# Minibinder variants against a hemerythrin-like protein

The target is a hemerythrin-like metal-binding protein from Rhizomicrobium.

Target sequence: MAYMEWNTALKVGIAIFDDEHKKLIAVINRLHEALQAGCGQADLLREVDHLIDYTAMHFRHEEMYFDDWSYPAAKPHCASHAALYGKMCGFRHAITSSNGSGFHGLRATEEMLKFLKSWWFDHILIEDQAYGTYLMNKGVR

Starting binder: GREEHEREMKEFLSKLDPEIGQRITKALNSEKVREIYEALGIPGMTYDDYRYSQFQKIKRTVLADQ

A model of the two together, with the target as the first chain:
Amino acid sequence: MAYMEWNTALKVGIAIFDDEHKKLIAVINRLHEALQAGCGQADLLREVDHLIDYTAMHFRHEEMYFDDWSYPAAKPHCASHAALYGKMCGFRHAITSSNGSGFHGLRATEEMLKFLKSWWFDHILIEDQAYGTYLMNKGVR
Amino acid sequence: GREEHEREMKEFLSKLDPEIGQRITKALNSEKVREIYEALGIPGMTYDDYRYSQFQKIKRTVLADQ
Repeated sequence: MAYMEWNTALKVGIAIFDDEHKKLIAVINRLHEALQAGCGQADLLREVDHLIDYTAMHFRHEEMYFDDWSYPAAKPHCASHAALYGKMCGFRHAITSSNGSGFHGLRATEEMLKFLKSWWFDHILIEDQAYGTYLMNKGVR
Repeated sequence: GREEHEREMKEFLSKLDPEIGQRITKALNSEKVREIYEALGIPGMTYDDYRYSQFQKIKRTVLADQ
């Protein structure tokens, strides 16, 4: 079973972002698989960097829509994005700061995965749903 | 009103996978919902109405997919 499962409750109603959310979940699962497979620190960091890069691209994409459509709750939404990005960088730093100890890197990766699974579920369900409703009312599909 | 909204939400969410239902309940009760409501500034809409509308959207997407 996948570490994080897509659930239809997460559908926001804007096709491109529903697709990007599914891909994000897949990238989180890929990091989890690397952790479970006992991959070395370099391999874990490659997956972590892929996840950070994908998340940043996804956030930029959403924020372009907020600007293009004058989404009224854009400011608090962008603040949530900046906070998550900072948190992910903190996790990456913790993983690289393990002083070569695989135990600390594994624990930091586990903590990152637990945090992201919960954070993304809540963020999509509440914050992204709000922009989905707004955009659909503007005719965006 | 609010009591009927809460009853309907509890009844529907209890039918889902327990982990999912609990997470949706927690999210709908979060301070983030109020923050968004205030930022949207929808004329004539109360916080309870907004929160209930978010629940109804979730319910529709779940039911439509079945």

Every structure and every effect on binding described here comes from computation rather than experiment.

1. The first variant makes Y50W and Q54I in binder helix 4, where Y50 grazes target A130 and Q54 brushes target I126, Q129, A130 and T133. In their presence, predicted binding appears unaffected, and the starting sequence remains the working design. W50 rests more fully on A130, but I54 only skims target L125 and I126.

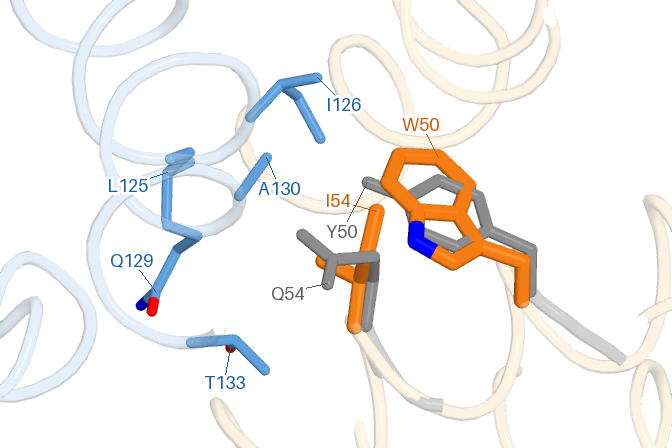
Y50W and Q54I near target L125, I126, Q129, A130 and T133, with old side chains gray, new ones orange and target residues blue. Only one of the repeated predictions is pictured each time, with dashes for its possible hydrogen bonds; the text follows the consensus of the predictions, so the two can differ.

2. R23L and A27S alter helix 2. R23 hydrogen-bonds to the backbone of target S118 and lies against F121, while A27 meets target L125 and I126. When the pair is modeled, the complex is destabilized, so neither is kept. L23 retains only F121, and S27 adds a hydrogen bond to target D122. Leucine may suit this partly polar site poorly, though either substitution could be responsible.

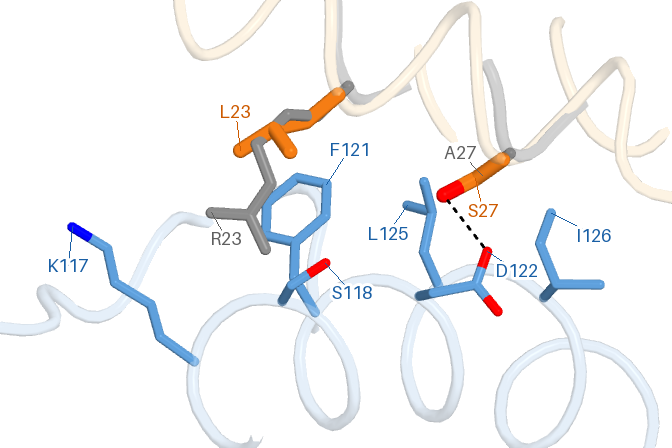
R23L and A27S beside target S118, F121, D122, L125 and I126.

3. H5R changes a helix 1 residue with no steady target contact, and I36V shortens a helix 3 side chain touching target I126, E127 and A130. Predicted affinity increases, and this variant becomes the working design. R5 also has no steady contact and V36 touches the target only lightly, so neither offers a direct explanation. Elsewhere, binder E19 gains a salt bridge to target K117 and binder L40 reaches target Y71.

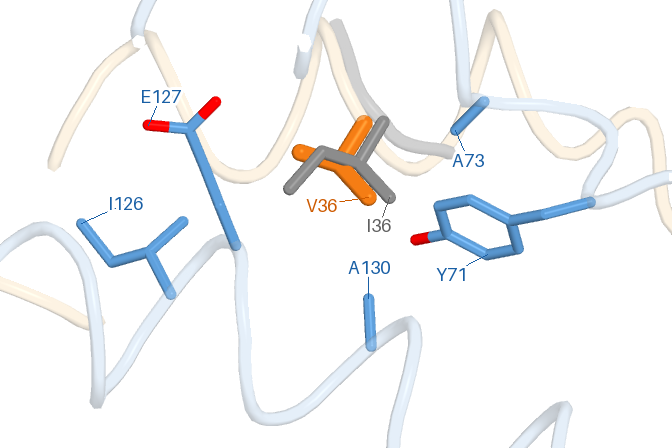
I36V near target Y71, I126, E127 and A130.

4. K32F and V33I change neighbors in helix 3. Both original residues contact target I126, and K32 also meets E127 and hydrogen-bonds to S80. With these substitutions, predicted binding appears greatly diminished, and both are dropped. F32 spreads over target P76, H77, I126 and E127 but cannot bond to S80, while I33 only grazes I126. Removing a polar partner for S80 and acidic E127 is a plausible cause.

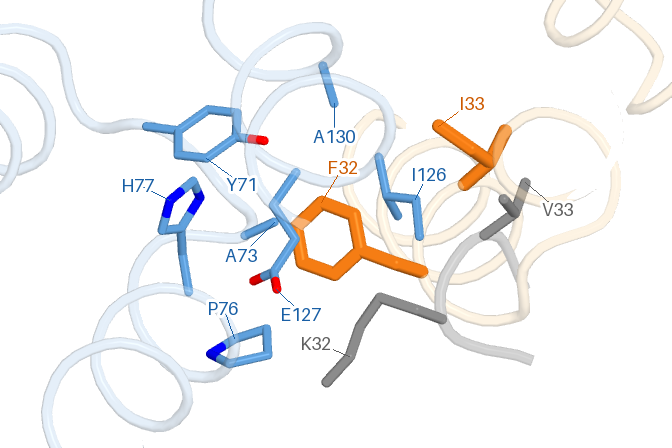
K32F and V33I near target P76, H77, I126 and E127.

5. R23I and K26Y remove two positive charges from helix 2. R23 lies on target F121, close to the like charge of K117, and K26 forms a salt bridge with target D122. The modeled complex is strongly destabilized, and the variant is set aside. I23 keeps F121, but Y26 scarcely reaches D122, and binder I20 loses F121. The broken salt bridge may matter, as may a branched aliphatic residue at 23.

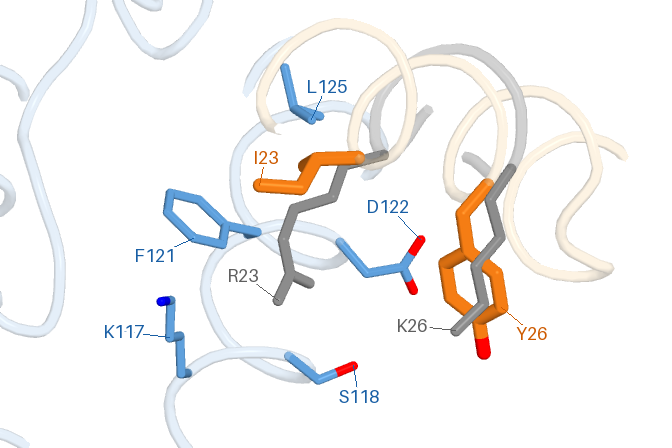
R23I and K26Y near target K117, F121 and D122.

6. A27W enlarges the alanine facing target L125 and I126, and T61E replaces a helix 4 threonine touching target T8 and K11. Affinity is expected to fall sharply, so the working design stands. W27 meets the same residues as alanine, and E61 forms a salt bridge with K11. Binder V33 loses I126 and binder K57 loses its bond to the target Q129 backbone, suggesting that the bulky ring disturbs the fit.

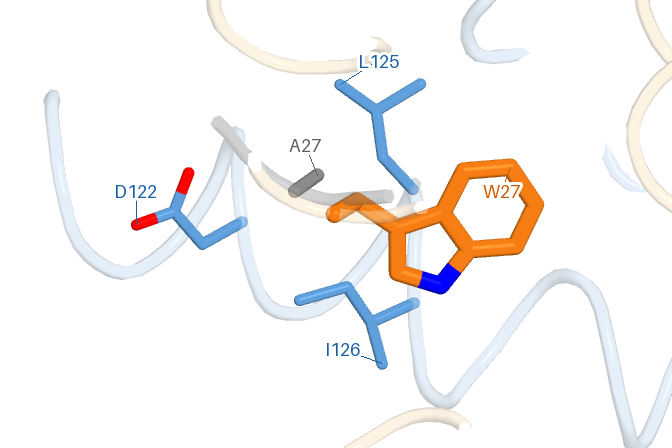
A27W beside target D122, L125 and I126.

7. V33F replaces a valine on target I126, and T61N changes the threonine at target T8 and K11. Predicted binding appears enhanced, and both enter the working design. F33 stays on I126, while the N61 amide hydrogen-bonds to the K11 backbone. Binder R23 and Q54 also gain bonds to target S118 and T133, respectively. Added polar contacts could account for the gain, but neither substitution is tested alone.

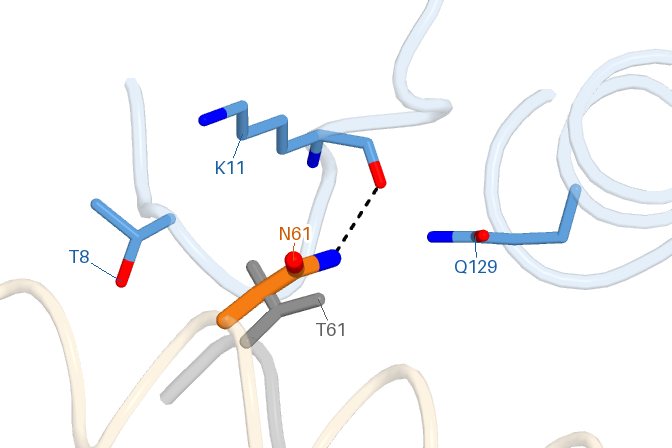
T61N near target T8, K11 and Q129.

8. A27W is now paired with A39T, changing alanines that face target L125 and I126 from helix 2 and target A73 from helix 3. The modeled complex is strongly destabilized, and neither is retained. W27 bonds to the L125 backbone and T39 adds target P76, but binder F33 loses I126 and binder L40 loses A73. Two large setbacks sharing W27 suggest that position 27 has little room.

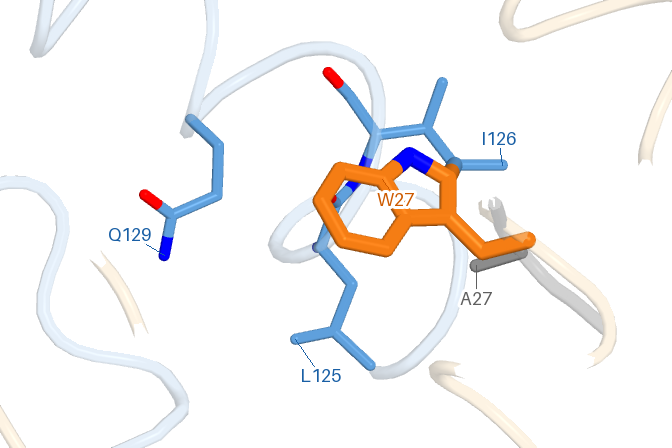
A27W beside target L125, I126 and Q129.

9. A39L enlarges the residue on target A73, and D65Y replaces the helix 4 aspartate on target T8. Predicted affinity stays put, as does the working design. Y65 keeps T8, and L39 covers both A73 and target P76 while binder L40 loses A73, so contact seems mostly to be redistributed.

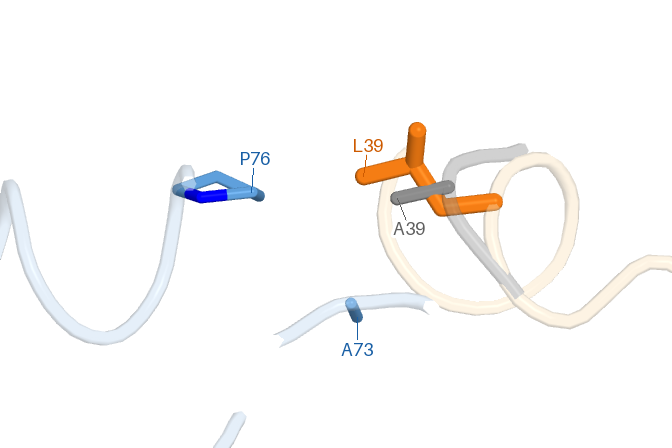
A39L beside target A73 and P76.

10. R23G and I24V trim helix 2. Here R23 hydrogen-bonds to target S118, lies on F121 and pairs with D122, while I24 touches target L125. Predicted binding appears unaffected, and the variant is not adopted. V24 keeps L125, and G23 only skims F121 and L125. Binder E19 and K26 gain salt bridges to target K117 and D122, respectively, perhaps compensating for an arginine that seems dispensable.

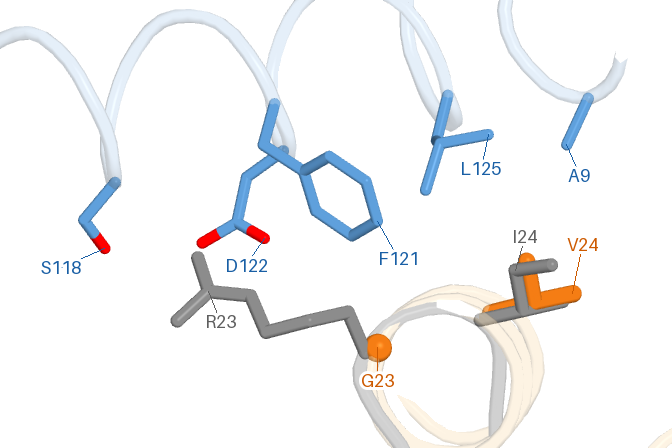
R23G and I24V near target S118, F121, D122 and L125.

11. A27F puts a ring opposite target L125 and I126. K57W replaces a helix 4 lysine that hydrogen-bonds to the backbones of target V12 and Q129 and to the Q129 and T133 side chains. The modeled complex is destabilized, and both are discarded. F27 keeps alanine's partners, but binder F33 again loses I126. W57 spreads across target K11, V12, G13, Q129 and M136, trading the lysine's network for a bond to the K11 backbone. Crowding at 27 and lost hydrogen bonds are both plausible causes.

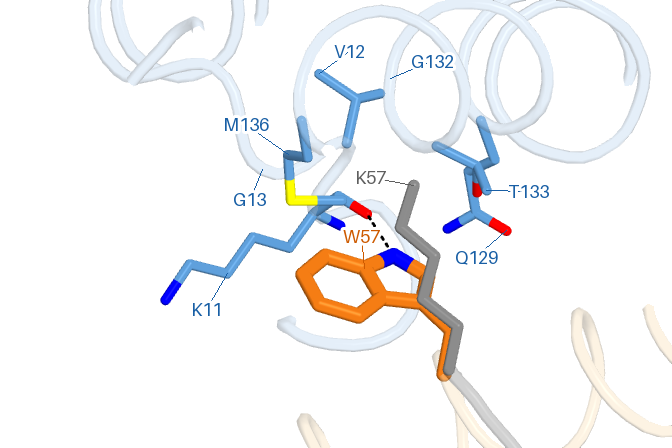
K57W among target K11, V12, G13, Q129, T133 and M136.

12. R23Y replaces the arginine at target S118, F121 and D122, and I24V again shortens the residue on target L125. Affinity is predicted to increase, making this the working design. Y23 lies against S118 and F121, V24 keeps L125, binder I20 gains target L10, and the binder's E19 and K26 salt bridges return. Since variant 10 differs only in having glycine at 23, the advantage points to tyrosine, whose flat ring probably suits F121.

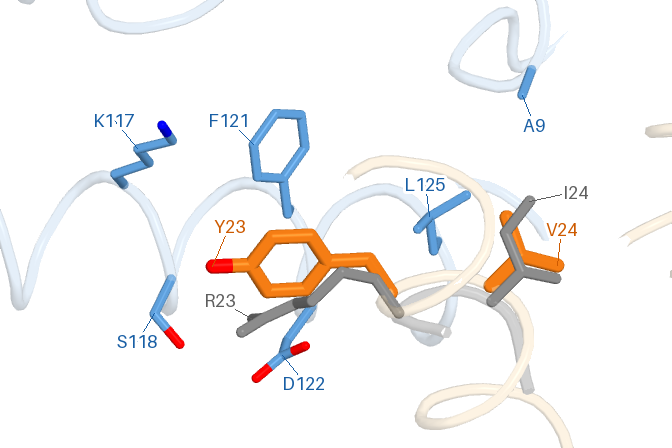
R23Y and I24V near target S118, F121, D122 and L125.

13. A39L again enlarges the alanine on target A73, and N61Q lengthens the amide bonded to the target K11 backbone. Predicted binding appears unchanged, and neither is carried forward. L39 adds target P76, and Q61 bonds to the backbones of both target T8 and K11. Binder K57 loses its bond to the target Q129 backbone, which may offset these additions.

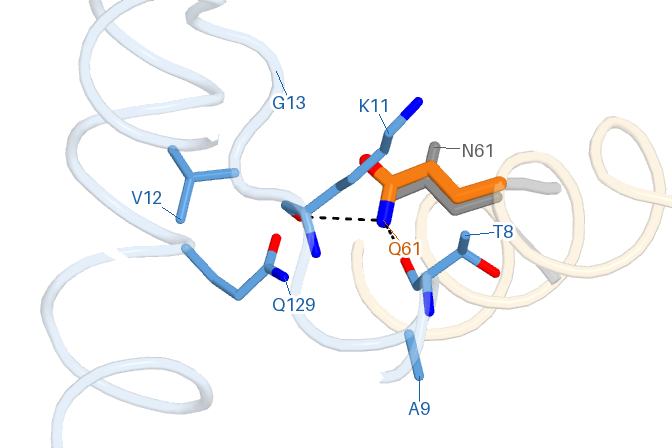
N61Q near target T8, K11 and V12.

14. Y23H changes the ring on target S118 and F121, and V62I enlarges the helix 4 residue on target A9. The modeled complex is about as stable, so the working design holds. H23 keeps F121 and I62 keeps A9, suggesting that a smaller aromatic ring can serve at 23.

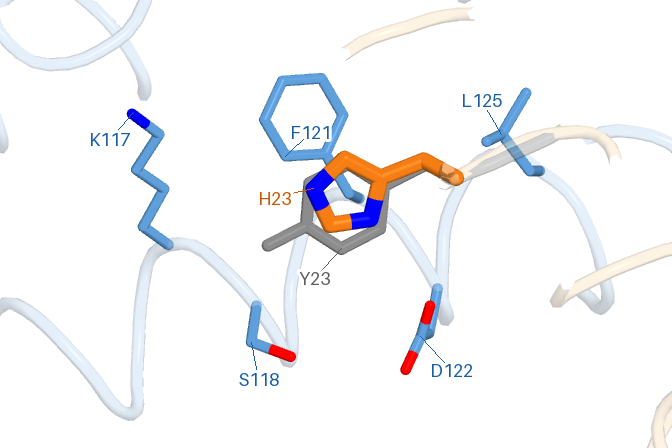
Y23H near target S118 and F121.

15. K26R changes the lysine paired with target D122, and F33H changes the ring on target I126. Affinity is expected to stay level, and neither is adopted. R26 preserves the salt bridge and adds a hydrogen bond to target S118, while H33 remains on I126. Conserving the charge and the ring is probably sufficient.

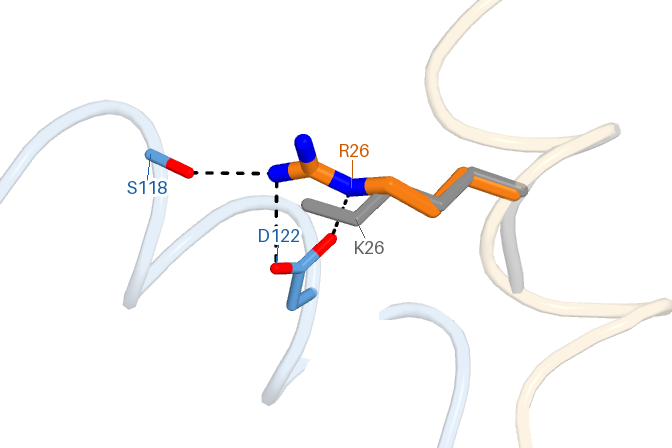
K26R beside target S118 and D122.

16. A27S and A39G replace the alanines on target I126 and A73, respectively. Predicted binding appears unaffected, and the working design keeps both alanines. S27 maintains the I126 contact, while G39 only brushes target P72 and A73. Serine seems small enough for position 27, which shifts suspicion in variant 2 toward R23L, although the backgrounds differ.

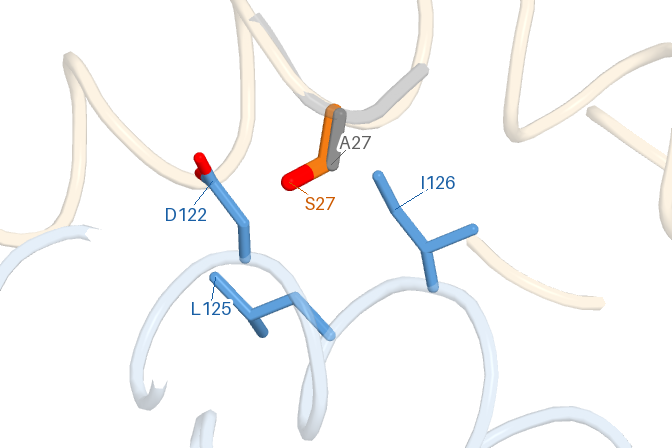
A27S near target D122, L125 and I126.

17. K32R changes the lysine at target S80, I126 and E127, and L40R replaces the helix 3 leucine on target Y71 and A73. The modeled complex is essentially unaffected, and neither is kept. R32 retains S80, forms a salt bridge with E127 and bonds to the target P76 backbone. R40 keeps leucine's partners, reaches target Y134 and bonds to the A130 backbone. The cost of desolvating and ordering arginines may cancel these extra bonds.

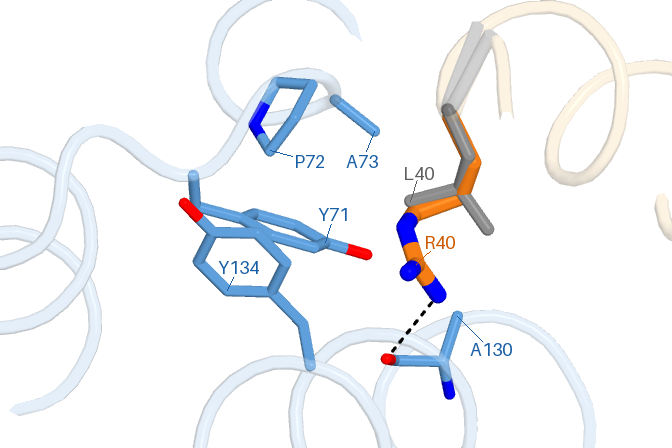
L40R among target Y71, A73, A130 and Y134.

18. A39G and L40M alter the pair on target A73, of which L40 also meets target Y71. Predicted affinity holds steady, leaving the working design in place. G39 makes only faint contact, and M40 keeps Y71 while exchanging A73 for target A130. This patch seems to accept varied side chains.

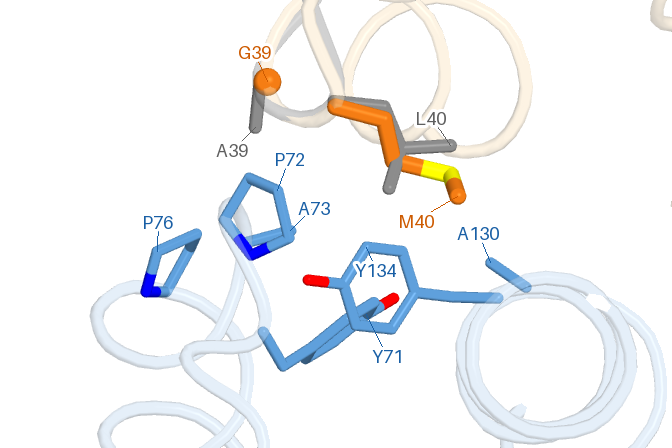
A39G and L40M near target Y71, P72, A73 and A130.

19. V24I restores isoleucine against target L125, and V36T replaces a valine grazing target I126, E127 and A130. Predicted binding appears unaffected, and neither is taken up. Both residues keep the same partners, consistent with I24V contributing little in variant 12.

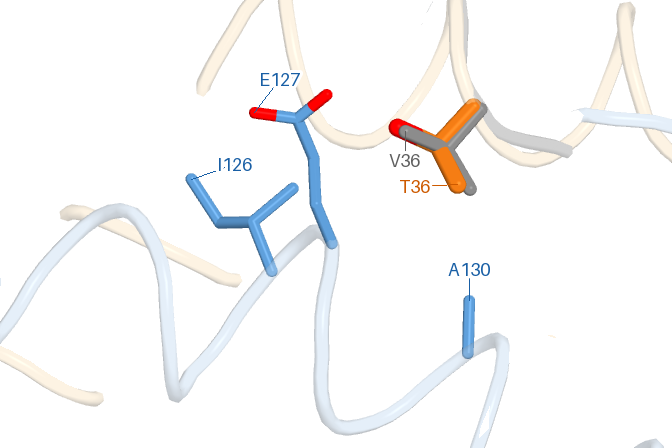
V36T near target I126, E127 and A130.

The best design is variant 12, which carries H5R, R23Y, I24V, V33F, I36V and T61N. It is predicted to bind far better than the starting sequence, and its interface is modeled with confidence.

Final binder: GREEREREMKEFLSKLDPEIGQYVTKALNSEKFREVYEALGIPGMTYDDYRYSQFQKIKRNVLADQ

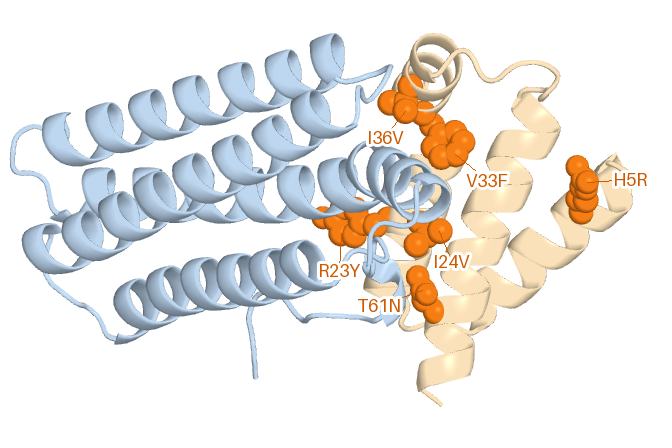
The final complex, with the target pale blue, the binder pale orange and side chains that differ from the start as orange spheres.

The predictions favor a binder that covers target F121, L125 and I126 with well-fitted side chains and surrounds them with polar contacts. In binder helix 2, that means an aromatic at 23, either tyrosine or histidine, beside I20 on target F121. Position 24 takes valine or isoleucine against target L125, and position 27 a small residue against I126. Lysine or arginine at 26 pairs with target D122, and E19 pairs with target K117.

In helix 3, the predictions favor lysine or arginine at 32 for target S80 and E127, with phenylalanine or histidine at 33 on I126. In helix 4, they favor K57 bonding to target V12, Q129 and T133, and an amide at 61 for the target K11 backbone. Binder positions 39 and 40 tolerate variety, but added contacts there bring no predicted gain.

The clearest thing to avoid is a large aromatic at 27. Leucine or isoleucine at 23 and aromatics replacing the lysines at 26, 32 or 57 also look unfavorable, though each is seen only alongside another substitution.